# Nanobody design against a putative GNAT family N-acyltransferase

The target is a putative GNAT family N-acyltransferase from Burkholderiaceae.

Target sequence: MEWHCCEFEHLSSVDLYAILRARNAVLVVEDAHTHLDIDGKDADALHIFARVRDGNTVEIAAYARLLPGDDIDPEVVIDKVLTSEACRDDDTLERLIERALTAAHAAWPDVAVRTHVPAPRHAFYKRFGFRKAYGPYLEQGTPFIGLIRPVDRSAGALRNLLSRVASAPHASDTDTRTDSRVHNRLPTDTGVNR

Starting nanobody, numbered sequentially along the chain: EVQLVESGGGLVQAGGSLRLSCAASGFLPPILESDWYRQAPGKQRVVVASITSGGSTYYSNSVKGRFTISRDNAKNTVYLQMNSLKPEDTAVYYCAAWVRLSRFLMTEYWGQGTQVTVSS

Predicted structure:
Amino acid sequence: MEWHCCEFEHLSSVDLYAILRARNAVLVVEDAHTHLDIDGKDADALHIFARVRDGNTVEIAAYARLLPGDDIDPEVVIDKVLTSEACRDDDTLERLIERALTAAHAAWPDVAVRTHVPAPRHAFYKRFGFRKAYGPYLEQGTPFIGLIRPVDRSAGALRNLLSRVASAPHASDTDTRTDSRVHNRLPTDTGVNR
Amino acid sequence: EVQLVESGGGLVQAGGSLRLSCAASGFLPPILESDWYRQAPGKQRVVVASITSGGSTYYSNSVKGRFTISRDNAKNTVYLQMNSLKPEDTAVYYCAAWVRLSRFLMTEYWGQGTQVTVSS
């Protein structure tokens, strides 16, 4: 299993095909959600994935897409999150989210991170410092929530995040439901500005 | 080209200790995260410990409390202190680095591995 993060133009045709095949198989077919998965945003995104080669065949064990913010929603968006069926009962999903956050902070320092997930996923993302910003709302009969991870300028906050992923749920997590304006923490010193 | 090189592996009795080191053979791009993996015979390679550039650590449940990952930034070297070793810790140990090649390009570098054998 090999981890990669790159822009669309850096993807080989083999890797791009494998990514889109995995997104279709999991996010459309397995999840039974009819939607336009190839939505025209991939060319402007970072693609984070773990691949497995088998001869000339490439399989995707994990994938997430990072979208830069815009004028309306300035946060970096993590979406298209998936793992292969073989990687559902191990730490692959935790590794994917940790690496997506690390890549987001490296590429866009000082920018909060947003995602939209089915409501049952709330507790999982809370361990990574995400807070509920709005919802629940229904999407094709499924309750979804909007989550925001605030900007964190403390050197110790990333340490606390990784500790919480590795241990029991946080006793000190008392965040109340708030809208997207709750992302006011400073970025880490590891940020890179272009 | 840069390569990661593990050292400190070997044969040790159960209950003993080893310290693994991982150093680069040349210039490394900025490291976002350093990892130790292990692969037991006939098993998949699994992560046992990780440390971010900010100093945050992760340990798998099987090694938590016995293994300690650390980084010496001056030597650009990552360590795995392995205490209270058990026969089930027998594996090839690999270091890996998640590095930023550019603002939007990140990849892994891997070492060749070092054998750790724990006798009962």
């Amino acid at each position: 299993m090999e981890w990669h993060c790159c822009e669309f133009e850096h993807l080989s045709s083999v890797d791009l095909y494998a990514i889109l095949r995995a997104r279709n198989a999991v996010l459309v077919v397995e999840d039974a959600h009819t939607h336009l998965d190839i939505d025209g945003k991939d060319a402007d995104a970072l693609h984070i994935f773990a691949r497995v080669r088998d001869g000339n065949t490439v399989e995707i064990a994990a994938y997430a897409r990072l979208l830069p913010g815009d004028d309306i929603d300035p946060e970096v968006v993590i979406d298209k999150v998936l793992t292969s069926e073989a990687c559902r009962d191990d730490d692959t999903l935790e590794r994917l989210i940790e690496r997506a956050l690390t890549a987001a902070h490296a590429a866009w320092p000082d920018v909060a991170v947003r995602t939209h997930v089915p409501a049952p996923r709330h507790a999982f993302y809370k361990r990574f410092g995400f807070r509920k910003a709005y919802g629940p709302y229904l999407e094709q009969g499924t309750p979804f929530i909007g989550l925001i991870r605030p900007v964190d300028r403390s050197a110790g906050a990333l340490r606390n995040l990784l500790s919480r992923v590795a241990s029991a749920p946080h006793a000190s997590d008392t965040d109340t439901r708030t809208d997207s304006r709750v992302h006011n923490r400073l970025p880490t010193d590891t940020g890179v500005n272009r | 080209e840069v390569q990661l090189v593990e050292s400190g592996g070997g044969l040790v009795q159960a209950g003993g200790s080893l310290r693994l080191s991982c150093a680069a053979s040349g210039f490394l791009p900025p490291i976002l995260e350093s990892d130790w993996y292990r692969q037991a015979p006939g098993k998949q390679r699994v992560v046992v410990a990780s440390i971010t550039s900010g100093g945050s650590t992760y340990y798998s449940n099987s090694v938590k409390g016995r293994f300690t990952i650390s980084r010496d930034n001056a030597k650009n070297t990552v360590y795995l202190q392995m205490n209270s070793l058990k026969p089930e810790d027998t594996a090839v140990y690999y270091c890996a680095a998640w590095v930023r090649l550019s603002r939007f390009l990140m990849t892994e570098y891997w070492g060749q591995g070092t054998q750790v054998t724990v006798s009962s």

All structures and binding outcomes here are computed predictions, not experimental measurements.

## M106H

Is the M106H design likely to gain or lose affinity for the target?

Result: It is predicted to lose a great deal. In the binder's CDR3, Met106 packs against target Cys5 and Ala103 and shares a backbone hydrogen bond with Cys5. Histidine yields no reliable binding pose, suggesting that a polar ring suits this nonpolar patch poorly.

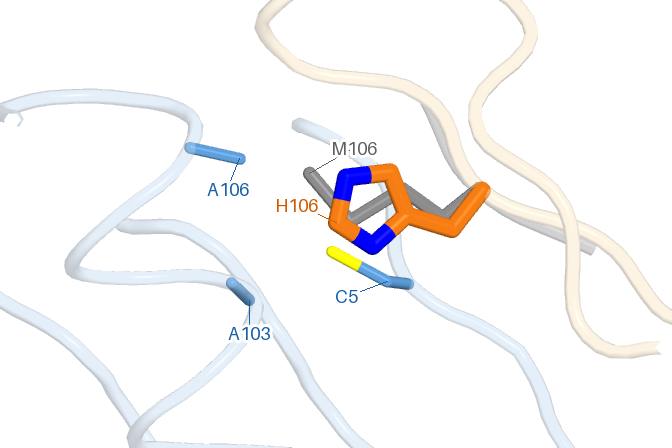
M106H, with the old side chain gray, the new one orange, and target Cys5, Ala103 and Ala106 blue. Here and below, any dashes link polar atoms that lie close in one sampled model; the description keeps to bonds found in a majority of the models.

## F104R

Is F104R better, worse or the same for binding, compared with the starting design?

Result: Far worse, by prediction. CDR3's Phe104 rests against target Glu7, Leu46, Ala107 and Trp108. Arginine could in principle pair with Glu7, but the binder cannot be placed with confidence. A long, charged side chain may fit badly among the hydrophobic neighbours.

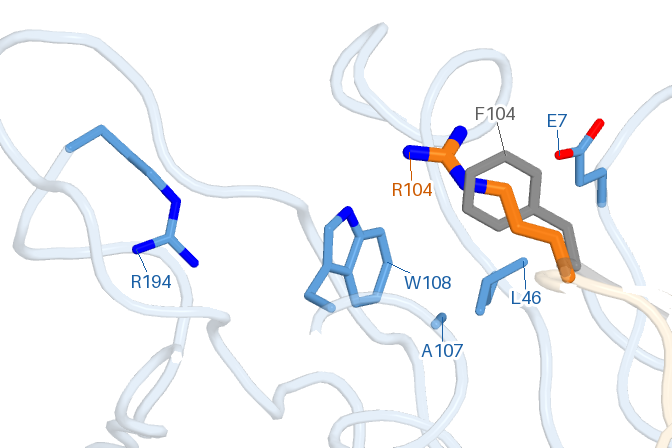
F104R beside target Glu7, Leu46, Ala107 and Trp108.

## E33I

Were the binder to carry E33I, how would it fare?

Result: Likely better, and it becomes the current lead. CDR1's Glu33 forms salt bridges with target Arg95 and Arg99 but lies near the like-charged Glu98. Isoleucine instead packs against target Arg99 and Thr102, so nonpolar contact and reduced repulsion may outweigh the lost bridges.

Elsewhere, binder Trp98 gains a hydrogen bond to the target's Trp3 backbone and contact with Thr102. Binder Leu32 leaves target Ala106, and binder Ser50 loses its hydrogen bond to target Arg95.

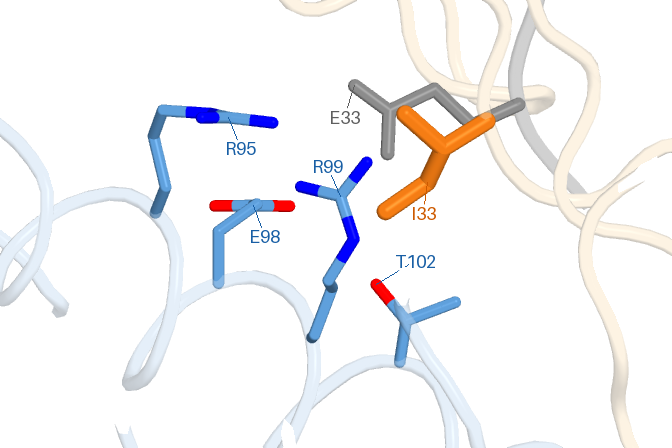
E33I beside target Arg95, Glu98, Arg99 and Thr102.

## M106H on the E33I background

With M106H added to the current lead, does the binder become less sticky?

Result: Yes, much less sticky in the prediction. Methionine's contacts with target Cys5 and Ala103 again give way to an uncertain pose, so Ile33 does not rescue this binder.

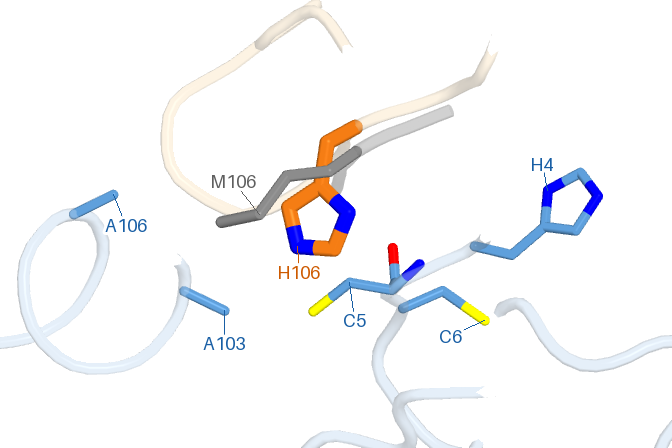
M106H laid onto the earlier design's pose, near target Cys5, Ala103 and Ala106.

## T52S

What is T52S likely to do to binding?

Result: Likely nothing, and the current lead stays. CDR2's Thr52 leans on target Glu98, while serine, one methyl group smaller, only grazes it. That contact appears to contribute little.

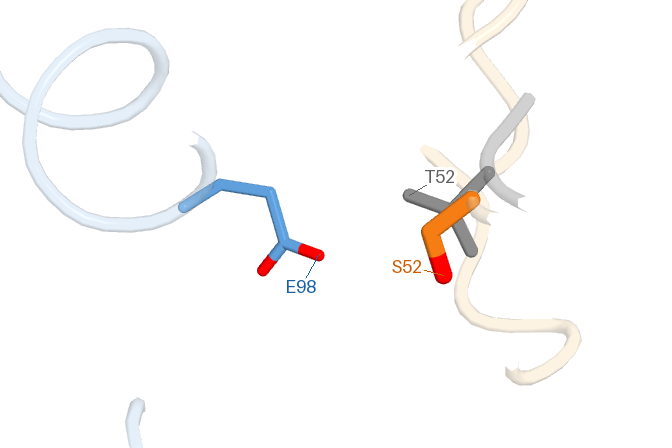
T52S beside target Glu98.

## M106F

How does predicted affinity respond to M106F?

Result: Predicted affinity falls, so methionine stays. Phenylalanine keeps the backbone bond to target Cys5, packs against Cys5 and Ala103, and also reaches Ala106. However, binder Trp98 loses its hydrogen bond to the target's Trp3 backbone. The rigid ring may disturb its surroundings where flexible methionine fits.

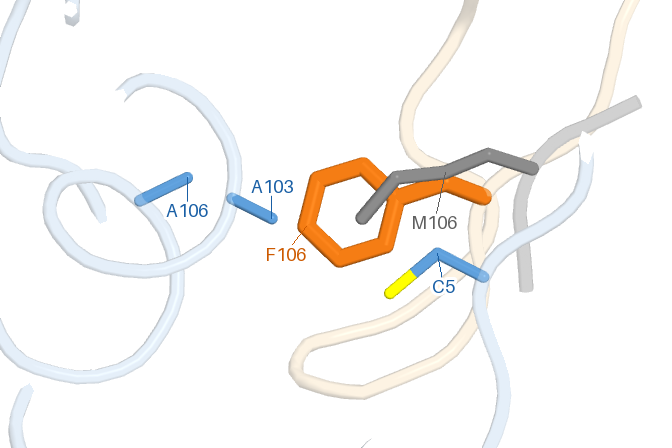
M106F beside target Cys5, Ala103 and Ala106.

## R103K

Is the R103K design likely to gain or lose affinity?

Result: Likely neither; predicted affinity holds, and arginine stays. CDR3's Arg103 lies against target Ala107 and hydrogen-bonds to its backbone. Lysine keeps the packing but loses the bond as the pose shifts, suggesting that this bond is dispensable.

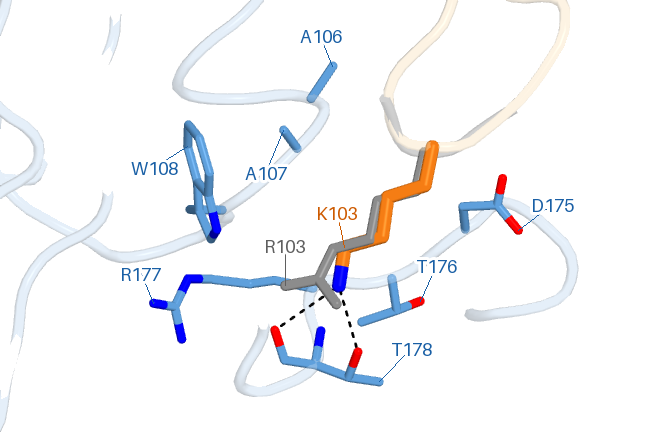
R103K near target Ala106, Ala107 and Trp108.

## L32Y

Does L32Y bind better than the current lead, worse, or the same?

Result: It is predicted to bind far worse. CDR1's Leu32 sits against Thr102 on a target helix, and tyrosine leaves no trustworthy pose. Its larger, hydroxyl-bearing ring may be hard to accommodate there.

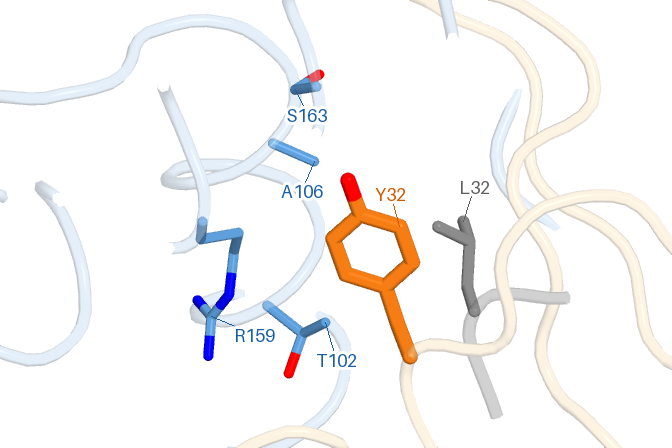
L32Y near target Thr102 and Ala106.

## F104T

How would a binder carrying F104T fare against the target?

Result: Likely on par with the current lead, which keeps Phe104. Threonine gives up the ring's contacts with target Ala107 and Trp108, still packs against Glu7 and Leu46, and adds a hydrogen bond to Glu7. That bond may offset the smaller contact surface.

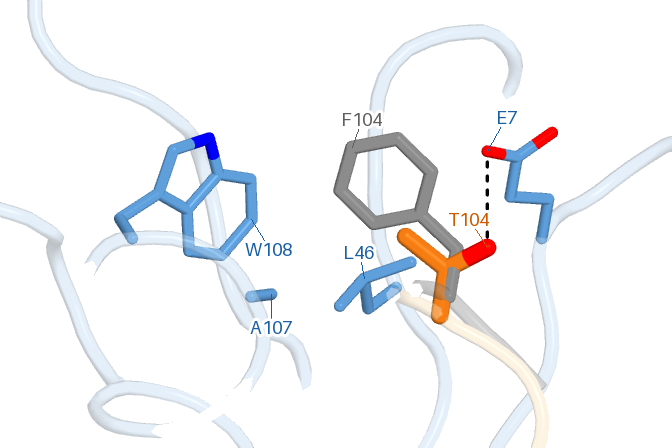
F104T beside target Glu7, Leu46, Ala107 and Trp108.

## F104M

Does F104M make the binder less sticky toward the target?

Result: Yes, far less sticky, as modelled. Methionine retains contact with target Leu46 and Trp108 but loses Glu7 and Ala107, and the binder moves. Its Leu32 and Trp98 leave target Thr102, and its Leu105 leaves target Cys6. New contacts, from binder Leu32 to target Ala106 and binder Tyr37 to target Glu2 and Trp3, apparently fail to compensate. Hydrophobicity alone seems insufficient at position 104.

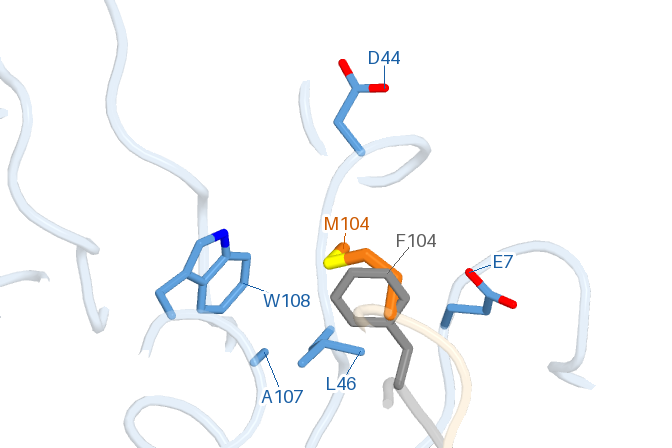
F104M beside target Glu7, Asp44, Leu46, Ala107 and Trp108.

## E108D

What is the likely effect of E108D on binding?

Result: It is expected to enhance binding, and E33I+E108D becomes the current lead. CDR3's Glu108 packs against target Trp3, hydrogen-bonds to its backbone and forms a salt bridge with target Arg99. Aspartate loses the bridge, keeps both Trp3 interactions and adds a backbone-to-backbone hydrogen bond with that residue. The shorter side chain may let CDR3 pair more closely with the target strand.

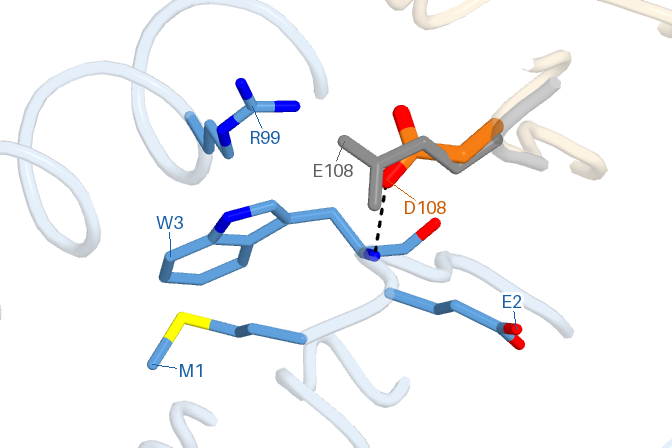
E108D beside target Met1, Glu2, Trp3 and Arg99.

## L32K

What happens to predicted affinity with L32K?

Result: Predicted affinity falls sharply. In the current lead, Leu32 touches both Thr102 and Ala106 of the target. With lysine, no dependable pose emerges. As tyrosine also fares badly, this spot probably prefers a moderately sized, nonpolar side chain.

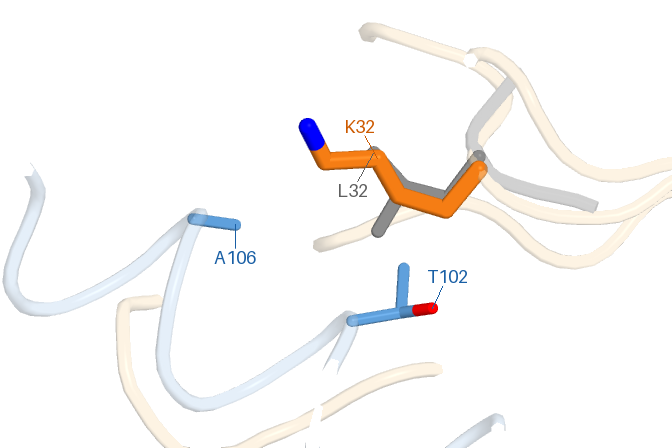
L32K laid onto the earlier design's pose, beside target Thr102 and Ala106.

## Y58R

Is the Y58R design likely to gain or lose affinity?

Result: It is predicted to gain, and Y58R joins the current lead. CDR2's Tyr58 touches and hydrogen-bonds to Asp91 in a target loop. Arginine instead lies against the target's helical Glu94 and Arg95. This packing may outweigh both the lost bond and the repulsion from Arg95, though the contacts do not clearly explain the gain.

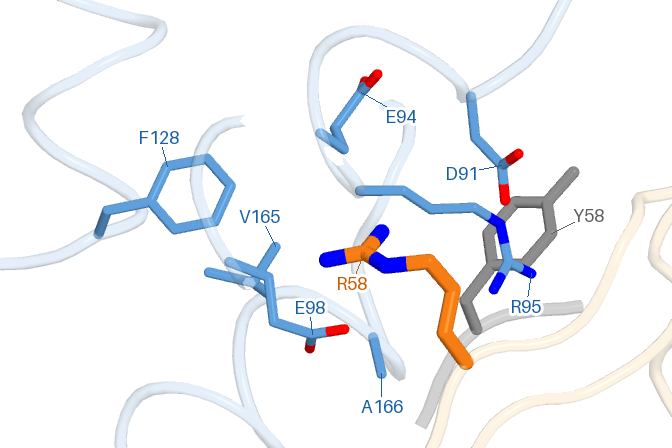
Y58R near target Asp91, Glu94, Arg95 and Glu98.

## L105F

Is L105F better, worse or the same for binding, relative to the current lead?

Result: About the same, by prediction, so leucine stays. CDR3's Leu105 packs against target Cys6, as does phenylalanine. The extra bulk finds no new partner.

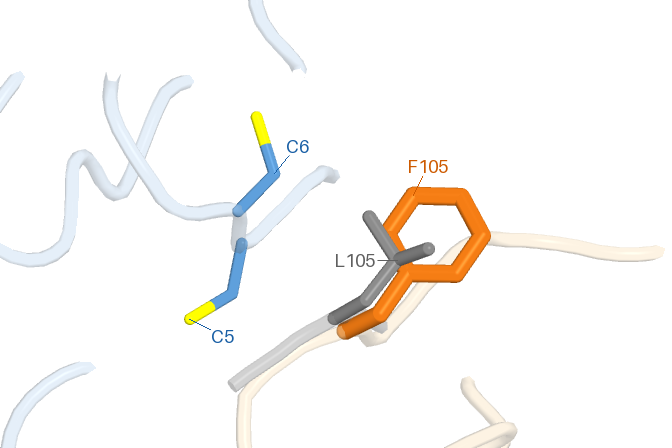
L105F beside target Cys5 and Cys6.

## L105E

Were the binder to carry L105E, how would it compare with the current lead?

Result: Likely on par, and the change is not kept. Glutamate trades leucine's packing against target Cys6 for glancing contact with Cys5, Cys6 and His10. Tolerance of both a ring and a charge suggests that this side chain matters little.

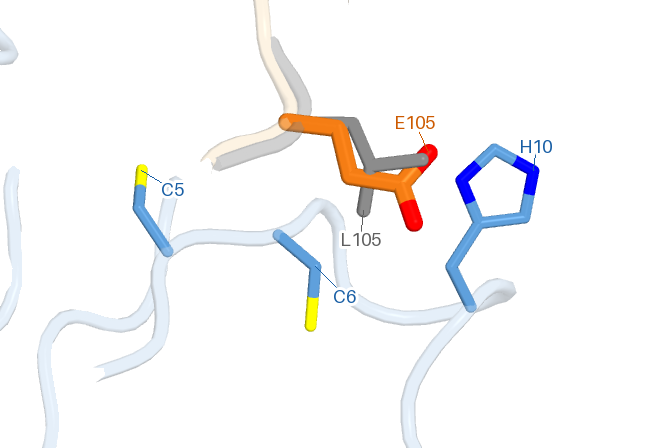
L105E beside target Cys5, Cys6 and His10.

## E33I+Y58R+E108D

The best design overall carries E33I+Y58R+E108D. It is predicted to bind far better than the starting nanobody, with a confidently modelled interface.

Final sequence: EVQLVESGGGLVQAGGSLRLSCAASGFLPPILISDWYRQAPGKQRVVVASITSGGSTRYSNSVKGRFTISRDNAKNTVYLQMNSLKPEDTAVYYCAAWVRLSRFLMTDYWGQGTQVTVSS

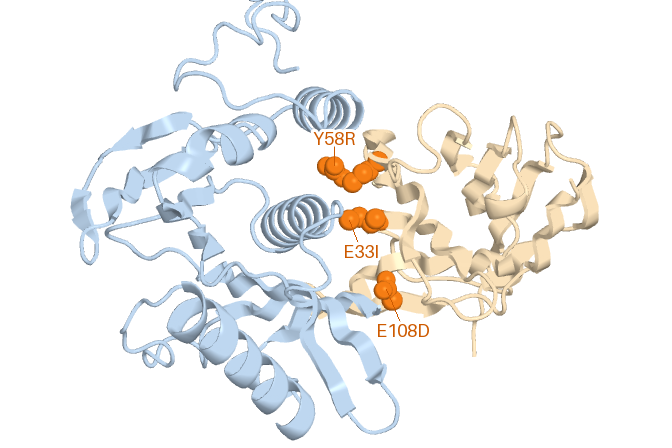
The final complex, with the target pale blue, the binder pale orange, and the side chains of E33I+Y58R+E108D as orange spheres.

## What does this target want from a binder?

The predictions favor a CDR3 that pairs with the target's N-terminal strand, with backbone bonds from binder Met106 to target Cys5 and from binder Asp108 to target Trp3. Binder Trp98 spans this strand and the neighbouring helix, though no change tests it. Flexible, nonpolar methionine is preferred at 106, and aspartate over glutamate at 108. Position 104 accepts phenylalanine or threonine, both of which touch target Glu7 and Leu46.

Along the target helix, the predictions favor aliphatic Leu32 and Ile33 in CDR1 and the long Arg58 in CDR2. Salt bridges need not all be preserved, since two of the kept changes give some up. Binder positions 52, 103 and 105 tolerate the changes tried, without benefit.

The predictions argue against histidine or phenylalanine at 106, long and flexible arginine or methionine at 104, and tyrosine or lysine at 32.